# Side-chain changes in a nanobody against a DUF493 domain-containing protein

The target is a DUF493 domain-containing protein.

Target sequence: MEDQNKIINFQNLDDGLDKGKDFYVTFKEKLEQVQAFPGKYNFKFIVKNQEGRIEDLKTIFPEDTIQKNESKNGSYVSVTILKEVKDADEVVAYYKKAGTIEGIMML

Starting nanobody, numbered sequentially rather than by an antibody scheme: QVQLVETGGGLVQPGGSLKLSCAASGSISLFTAVGWYRQAPGKQRELVATMDFNGEEISEDSVKGRFTISRDNAKNTVYLQMNSLKPEDTAVYYCNAIIPLLNGLQYWGQGTQVTVSS

The two are predicted to dock like this:
């Protein structure tokens, strides 16, 4: 407990929520309150600095430019994908697809 | 707006421990990803450890098993516990927050110096 840090100001965002189900439902609702759709959304990820991981992202985002951010010496690569999305459901759908990539971090 | 302030750096002998703190001020949205990066003189900033907005963690191979990221929601604070410190850990350590609900807006602290020297 004390060595696990909970999400800032929202440590209990899983409290009273089913894991996985309510997380993205709550995310969608909050996103709709702060952003209009259609609109551009910045997807940011960290993946292992290995062949195959960037290709997995390209499979999910085949029409989008994947910008790699600095991690030349590290074990991980930060990426940014700026994508026009129709609604918050689409954003959530892409996060769920990306979640199938082993070791992916969603930022 | 979010401001991040790192504290807890200092001079420590090899094998020692430090705990860095990163206090967040201002409104932090739900689903914030947080992390620690470091930059040694003349080198590029590198990832040390991060906790994504789902609560999953990674750390750079060179610090795995020695450094642990954590957060305290009640205090709006992110921590980096650093154990078994080595001279190569000497760097300025930066706190980072990325807020998906603000279109991935990224915030950095000013940094805190960690010096590991015999």

The structures and binding effects described here, however plausible, are computed rather than measured.

## CDR1 and CDR3

Consider Ile98→Asp with Pro100→Met in the binder's CDR3, where the original residues rest on target Leu107 and Phe27, respectively. Relative to the starting design, which is the initial reference, predicted affinity is greatly lowered. The variant cannot be placed reliably on the target. A charge beside leucine and the loss of proline's rigidity could each be responsible.

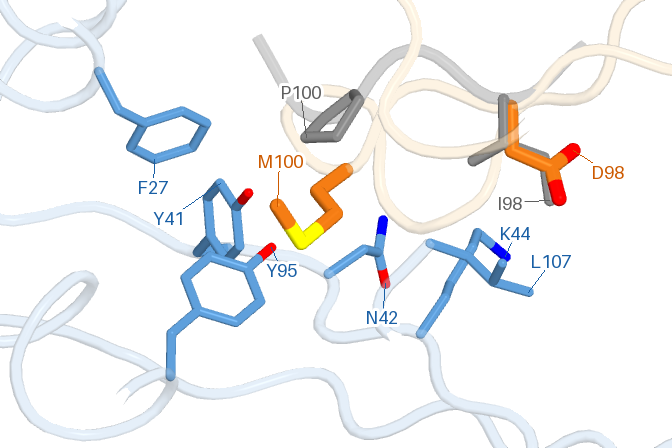
Ile98→Asp and Pro100→Met overlaid on the reference pose near target Phe27 and Leu107, with old side chains gray, new ones orange and target residues blue. Here and below, any dashes link polar atoms that lie close in one sampled model; the text goes by what most predictions agree on, which may be fewer bonds.

Ile28→Ser changes a CDR1 residue with no steady target contact. It is expected to leave the nanobody binding far less tightly. No dependable pose emerges, and the contacts do not explain the loss; isoleucine may support the loop's own shape.

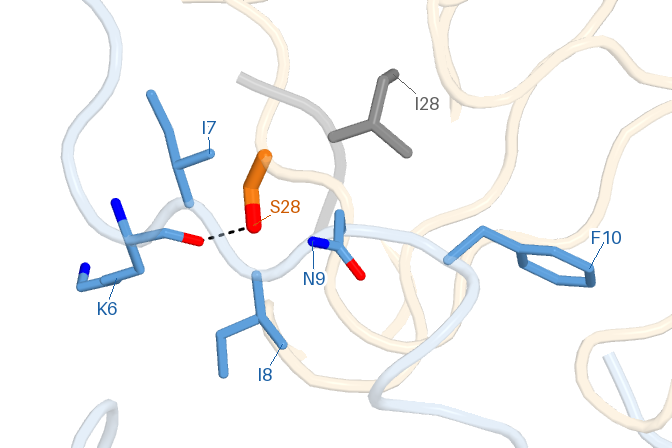
Ile28→Ser, with target residues Lys6 through Phe10.

Leu30→Pro and Ile98→Tyr replace a CDR1 residue that grazes target Phe10 and the CDR3 residue lying on target Leu107. In this variant, predicted recognition is much poorer. Its binding geometry is uncertain. Proline may distort CDR1, or tyrosine may be too bulky for the isoleucine's place.

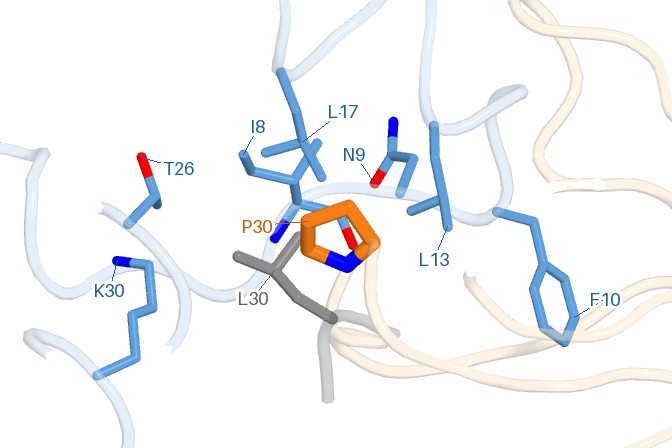
Leu30→Pro, with target Phe10, Leu13 and Leu17.

Consider Leu101→Trp in CDR3, where leucine sits against Phe27, Lys30 and Leu31 of a target helix. Modelled affinity falls below that of the reference. Tryptophan keeps these partners and adds target Val34, but the binder shifts, and its framework loses contacts with target Gly74, Ser75 and Tyr76. The larger ring seems to fit only at the expense of another part of the interface.

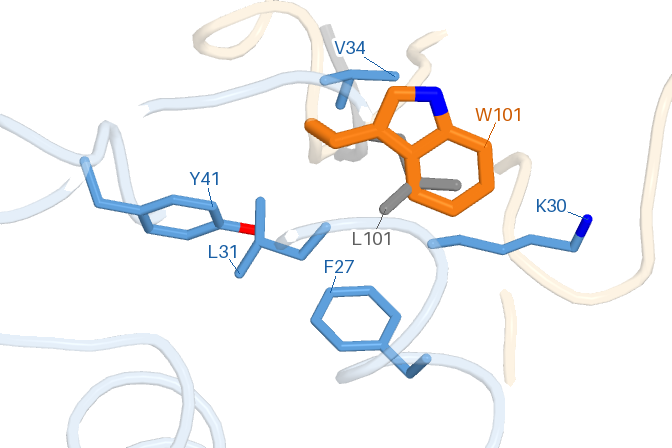
Leu101→Trp, with target Phe27, Lys30, Leu31 and Val34.

## The loops around target Met106 and Asn42

Asp52→Met in CDR2 comes with Asn103→Leu in CDR3. The aspartate lies against target Met105 and Met106 and hydrogen-bonds to the latter's backbone, while the asparagine bonds to the backbone of target Asn42. The pair is predicted to loosen binding greatly. No clear pose results, plausibly because neither hydrophobic side chain can supply those bonds.

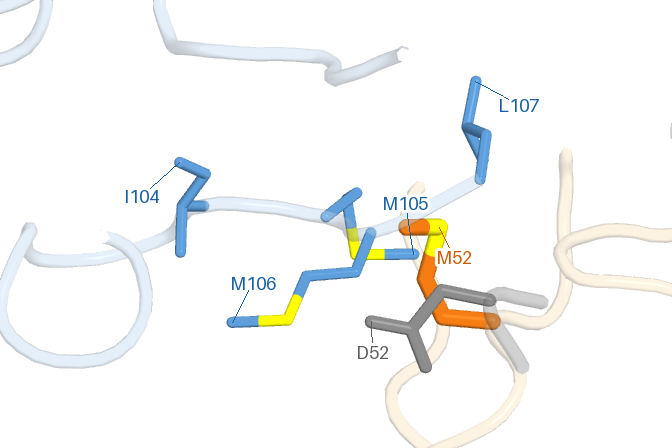
Asp52→Met overlaid on the reference pose, with target Met105 and Met106.

Asn54→Thr alters a CDR2 residue that only brushes target Phe23, Tyr24 and Met106. Computed recognition is far poorer. The variant has no reliable placement, which such light contacts do not explain. A β-branched side chain may suit this turn badly.

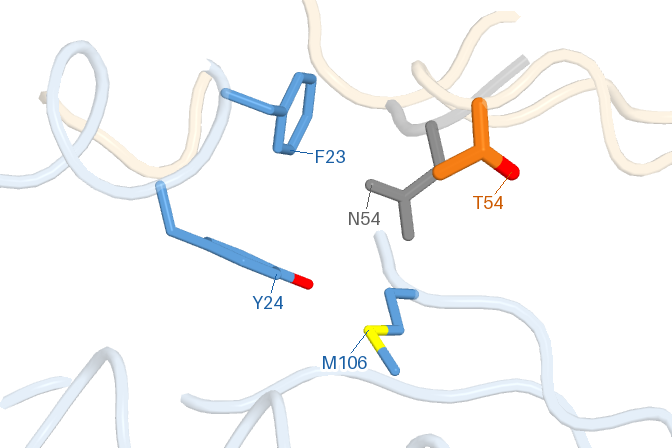
Asn54→Thr overlaid on the reference pose, with target Phe23, Tyr24 and Met106.

Consider Ser29→Ala, at a CDR1 position skimming target Phe10, together with Asn103→Pro, at the residue bonded to target Asn42. Predicted affinity drops sharply. The complex is poorly defined. Proline cannot donate asparagine's hydrogen bond and may bend CDR3, although the alanine could also contribute.

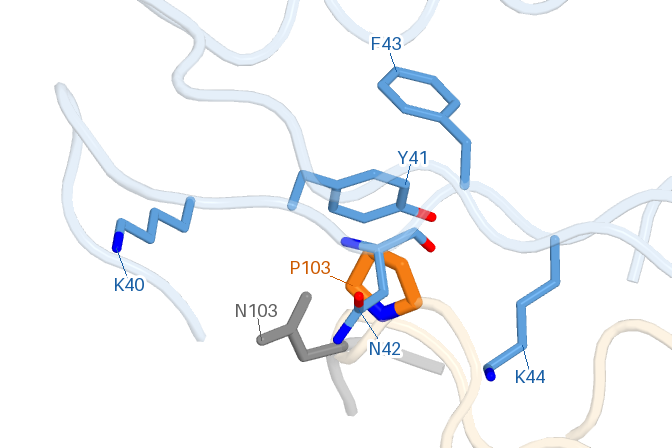
Asn103→Pro overlaid on the reference pose, with target residues Lys40 through Lys44.

Gly104→Trp changes a CDR3 residue in marginal contact with target Lys44. The nanobody is expected to bind much less tightly. No convincing pose is found, and the loop may need glycine's small size or backbone freedom.

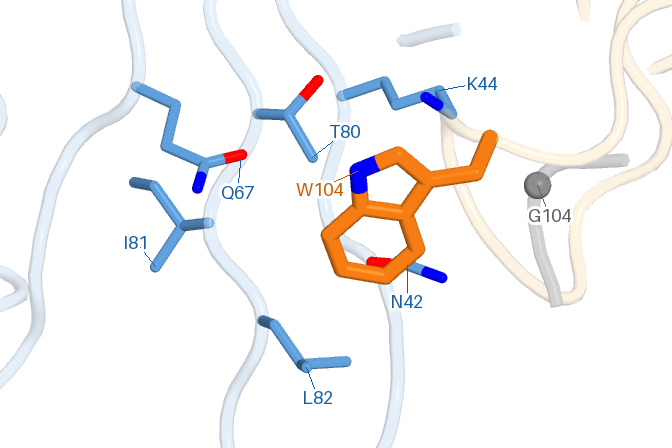
Gly104→Trp overlaid on the reference pose, with target Asn42, Lys44 and Thr80.

## The target's N-terminal segment and the Phe23 patch

Leu30→Val shortens the CDR1 side chain that grazes target Phe10. Predicted recognition is better, and this variant becomes the reference. In a shifted pose, Val30 meets target Leu17, while binder Val2 and Thr50 gain contacts with target Phe10 and Met105, respectively. The benefit may come from this overall reseating as much as from the valine's own contact.

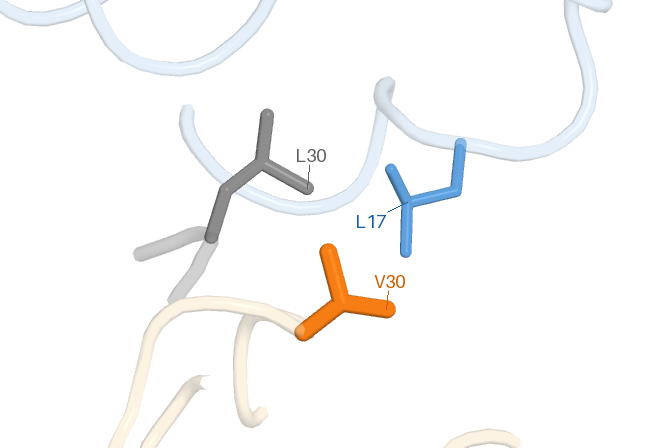
Leu30→Val beside target Leu17, with the previous binder overlaid on the new pose.

Consider the reversal Val30→Leu together with Ile99→Asn in CDR3. In the reference, these residues touch target Leu17 and Phe10, respectively. Predicted affinity is about the same, and neither change is kept. Both positions lose steady contact as the pose moves, while binder Phe53 gains target Tyr24 and binder Glu56 gains target Met105. Closer CDR2 packing may offset the losses along the target's N-terminal segment.

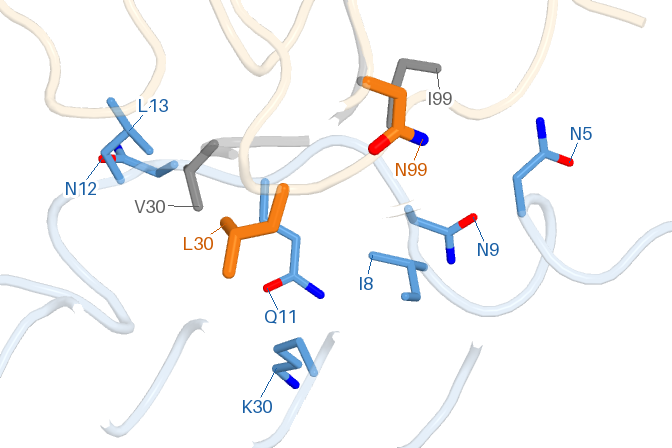
Val30→Leu and Ile99→Asn near target Ile8, Leu13 and Lys30, with the previous binder overlaid on the new pose.

Phe53→His and Glu57→Ile both fall in CDR2. Phenylalanine nestles among target Phe23, Tyr95, Met106 and Leu107 and shares a backbone hydrogen bond with Met106, whereas glutamate hardly reaches target Met105. The changes are predicted to leave binding less tight. His53 retains only target Phe23, Ile57 stays peripheral, and binder Asp52 loses its hydrogen bond. The smaller, more polar ring probably fills this hydrophobic patch less well, though its effect is not isolated.

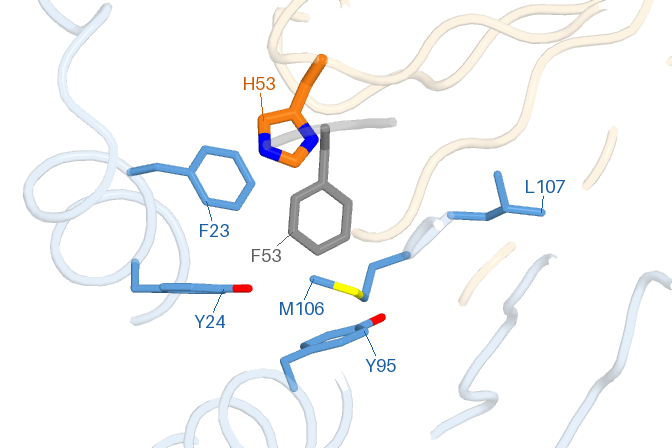
Phe53→His, with target Phe23, Tyr95, Met106 and Leu107.

Ser29→Phe in CDR1 and Leu102→Glu in CDR3 replace residues resting on target Leu13 and Ile8, respectively. Modelled recognition is much poorer. With no trustworthy pose, crowding by the ring and a charge beside isoleucine both remain possible causes.

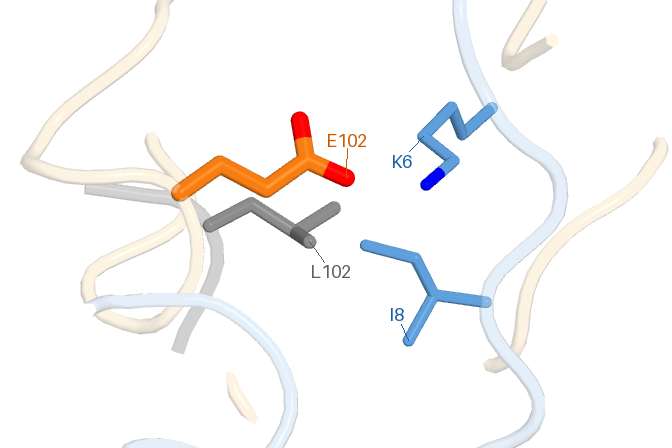
Leu102→Glu, with target Lys6 and Ile8.

Consider Asn54→Trp, at a CDR2 residue that now lies against target Phe23. Relative to the reference, computed affinity is lowered. Tryptophan covers target Phe23, Tyr24 and Met106, but the binder moves and gives up contacts with target Phe10 and Gln11. Since threonine also fares poorly, asparagine may matter more for loop shape than for packing.

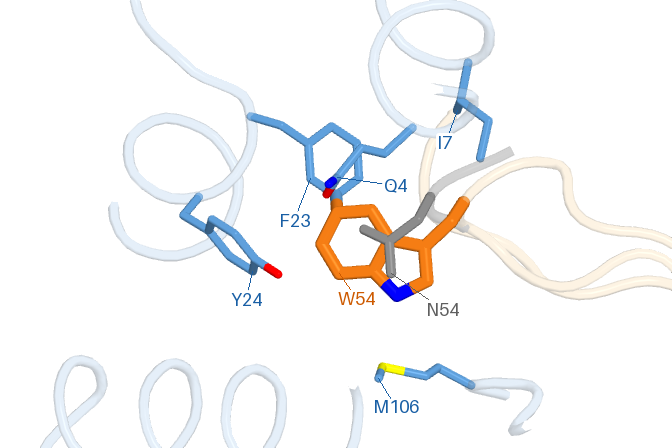
Asn54→Trp, with target Phe23, Tyr24 and Met106.

## The C-terminal side of CDR3

Binder Tyr107→Asp changes a residue that makes no lasting contact with the target. It is predicted to leave binding far weaker. No well-defined complex emerges, and the contacts offer no explanation. The ring may brace CDR3 against the body of the nanobody.

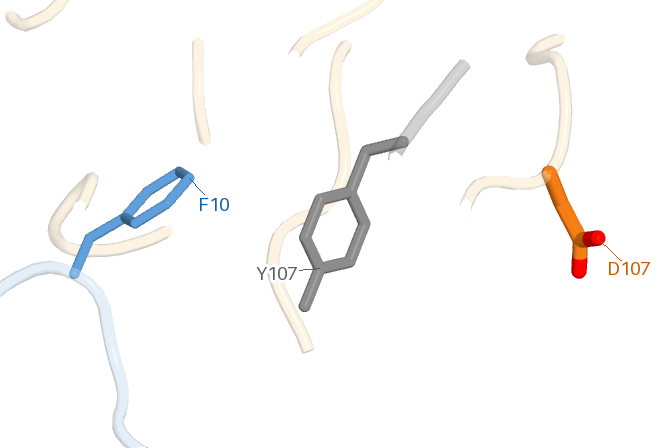
Tyr107→Asp overlaid on the reference pose, with target Phe10.

Asn103→His replaces the amide that hydrogen-bonds to both the backbone and side chain of target Asn42. In this variant, predicted recognition is far poorer. Histidine only skims that residue, and the shifted binder loses contacts with target Phe10 and Leu17. Made alone, this change suggests that the target strand needs asparagine's particular geometry, consistent with the leucine and proline variants.

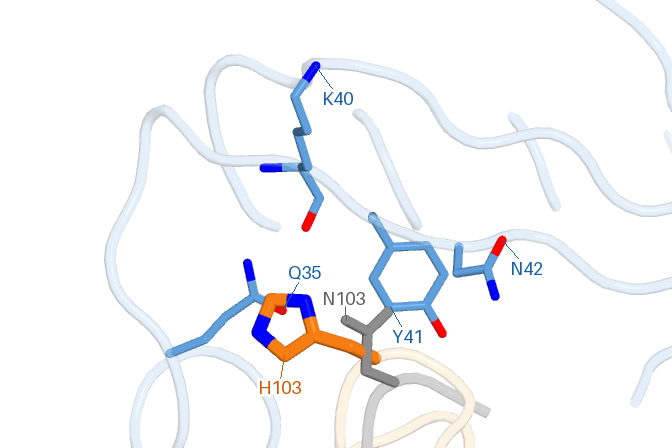
Asn103→His, with target Lys40, Tyr41 and Asn42.

## CDR2 and the edge of the interface

Consider Asp52→Ala with Leu102→Ile. The aspartate touches target Met105 and bonds to the backbone of target Met106, and the leucine contacts target Ile8. Predicted affinity is greatly reduced. Ala52 keeps only Met105, Ile102 has no steady partner, and the pose shifts. Loss of the hydrogen bond would also fit the methionine variant, but neither case separates position 52 from its accompanying change.

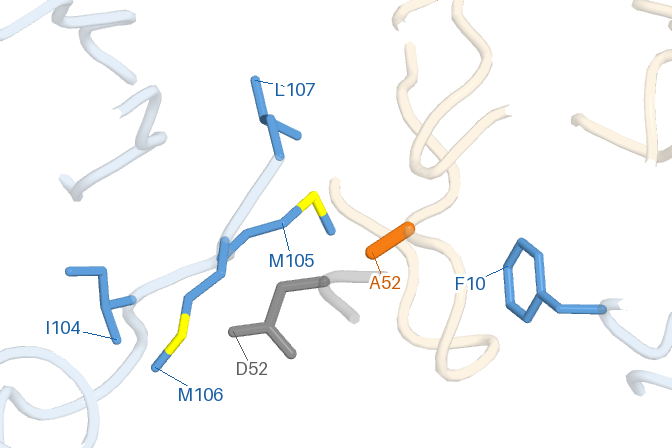
Asp52→Ala, with target Met105, Met106 and Leu107.

Glu56→Lys and Ile58→Leu alter CDR2, where glutamate brushes target Met105 and isoleucine sits against target Ile46, Tyr76 and Met105. The nanobody is expected to bind more tightly, and both changes join Val30 in the new reference. Lys56 lies along target Gly103 and Met105 and hydrogen-bonds to the backbone of target Ile104. Leu58 keeps Tyr76 and Met105 but loses Ile46. Lysine's long chain and terminal amine appear well suited to a methionine beside a backbone carbonyl, although the gain belongs to the pair.

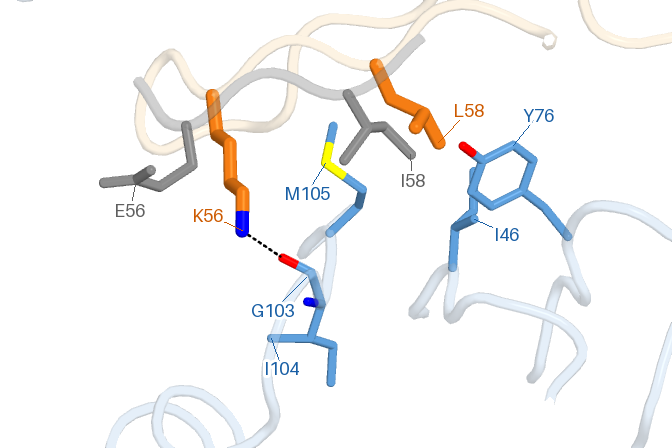
Glu56→Lys and Ile58→Leu, with target Ile46, Tyr76, Gly103, Ile104 and Met105.

Gly55→Val changes a CDR2 residue without a steady target partner. Computed recognition is much poorer. Valine finds no partner either, and small rearrangements elsewhere, including loss of the contact between binder Phe53 and target Tyr24, do not explain so large an effect. The turn may require a backbone conformation that glycine adopts easily.

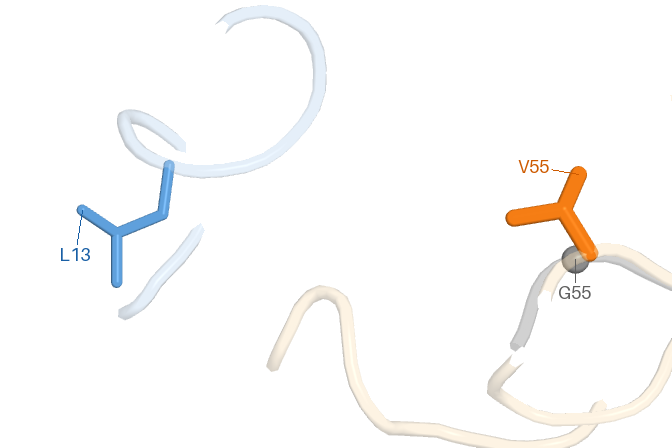
Gly55→Val, with target Leu13.

Consider Ser27→Met in CDR1, where serine has no stable target contact in the current reference. Predicted affinity is neither appreciably raised nor lowered, and serine stays. Methionine also makes no steady contact, which suggests that this position lies outside the working interface.

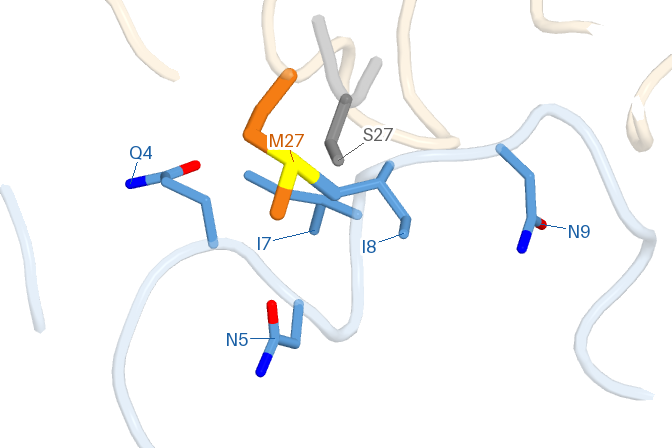
Ser27→Met, with target Gln4, Asn5, Ile7 and Ile8.

## The interface as a whole

The best design carries Leu30→Val, Glu56→Lys and Ile58→Leu. It is predicted to bind far better than the starting nanobody, with moderate confidence in the modelled interface.

Final sequence: QVQLVETGGGLVQPGGSLKLSCAASGSISVFTAVGWYRQAPGKQRELVATMDFNGKELSEDSVKGRFTISRDNAKNTVYLQMNSLKPEDTAVYYCNAIIPLLNGLQYWGQGTQVTVSS

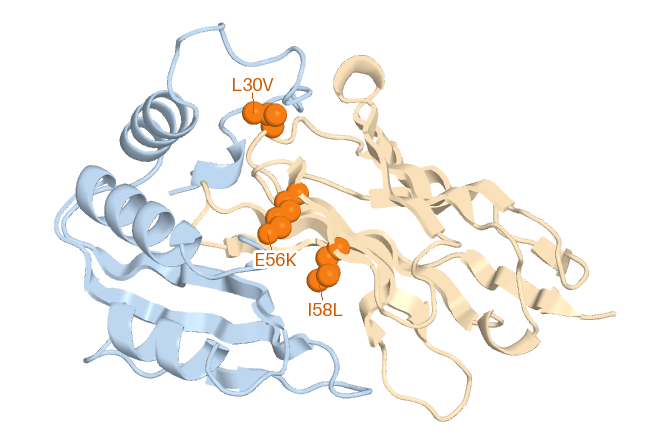
The final complex, with the target pale blue, the binder pale orange and side chains that differ from the start as orange spheres.

The predictions favor a hydrophobic core of closely fitting side chains. Binder Phe31, Pro100 and Leu101 cover the target helix around Phe27, binder Ala33 and Ile98 meet target Leu107, and binder Phe53 fills the patch between target Phe23, Tyr95 and Met106.

Around this core, they favor polar side chains that reach the target's backbone: binder Asp52 to Met106, Asn103 to Lys40 and Asn42, and Lys56, accompanied by Leu58, to Ile104. Framework Glu60, Asp61 and Lys64 add hydrogen bonds around target Ser75 and Tyr76. Valine is favored at binder position 30, although its contact with target Leu17 is not a steady feature of the final model.

The predictions disfavor tryptophan at binder positions 54 and 101, even though it touches more of the target, as well as variants that remove the hydrogen-bonding side chains at 52 or 103. They also favor retaining binder Ile28, Asn54, Gly55, Gly104 and Tyr107, which make little direct contact but probably hold the loops in shape.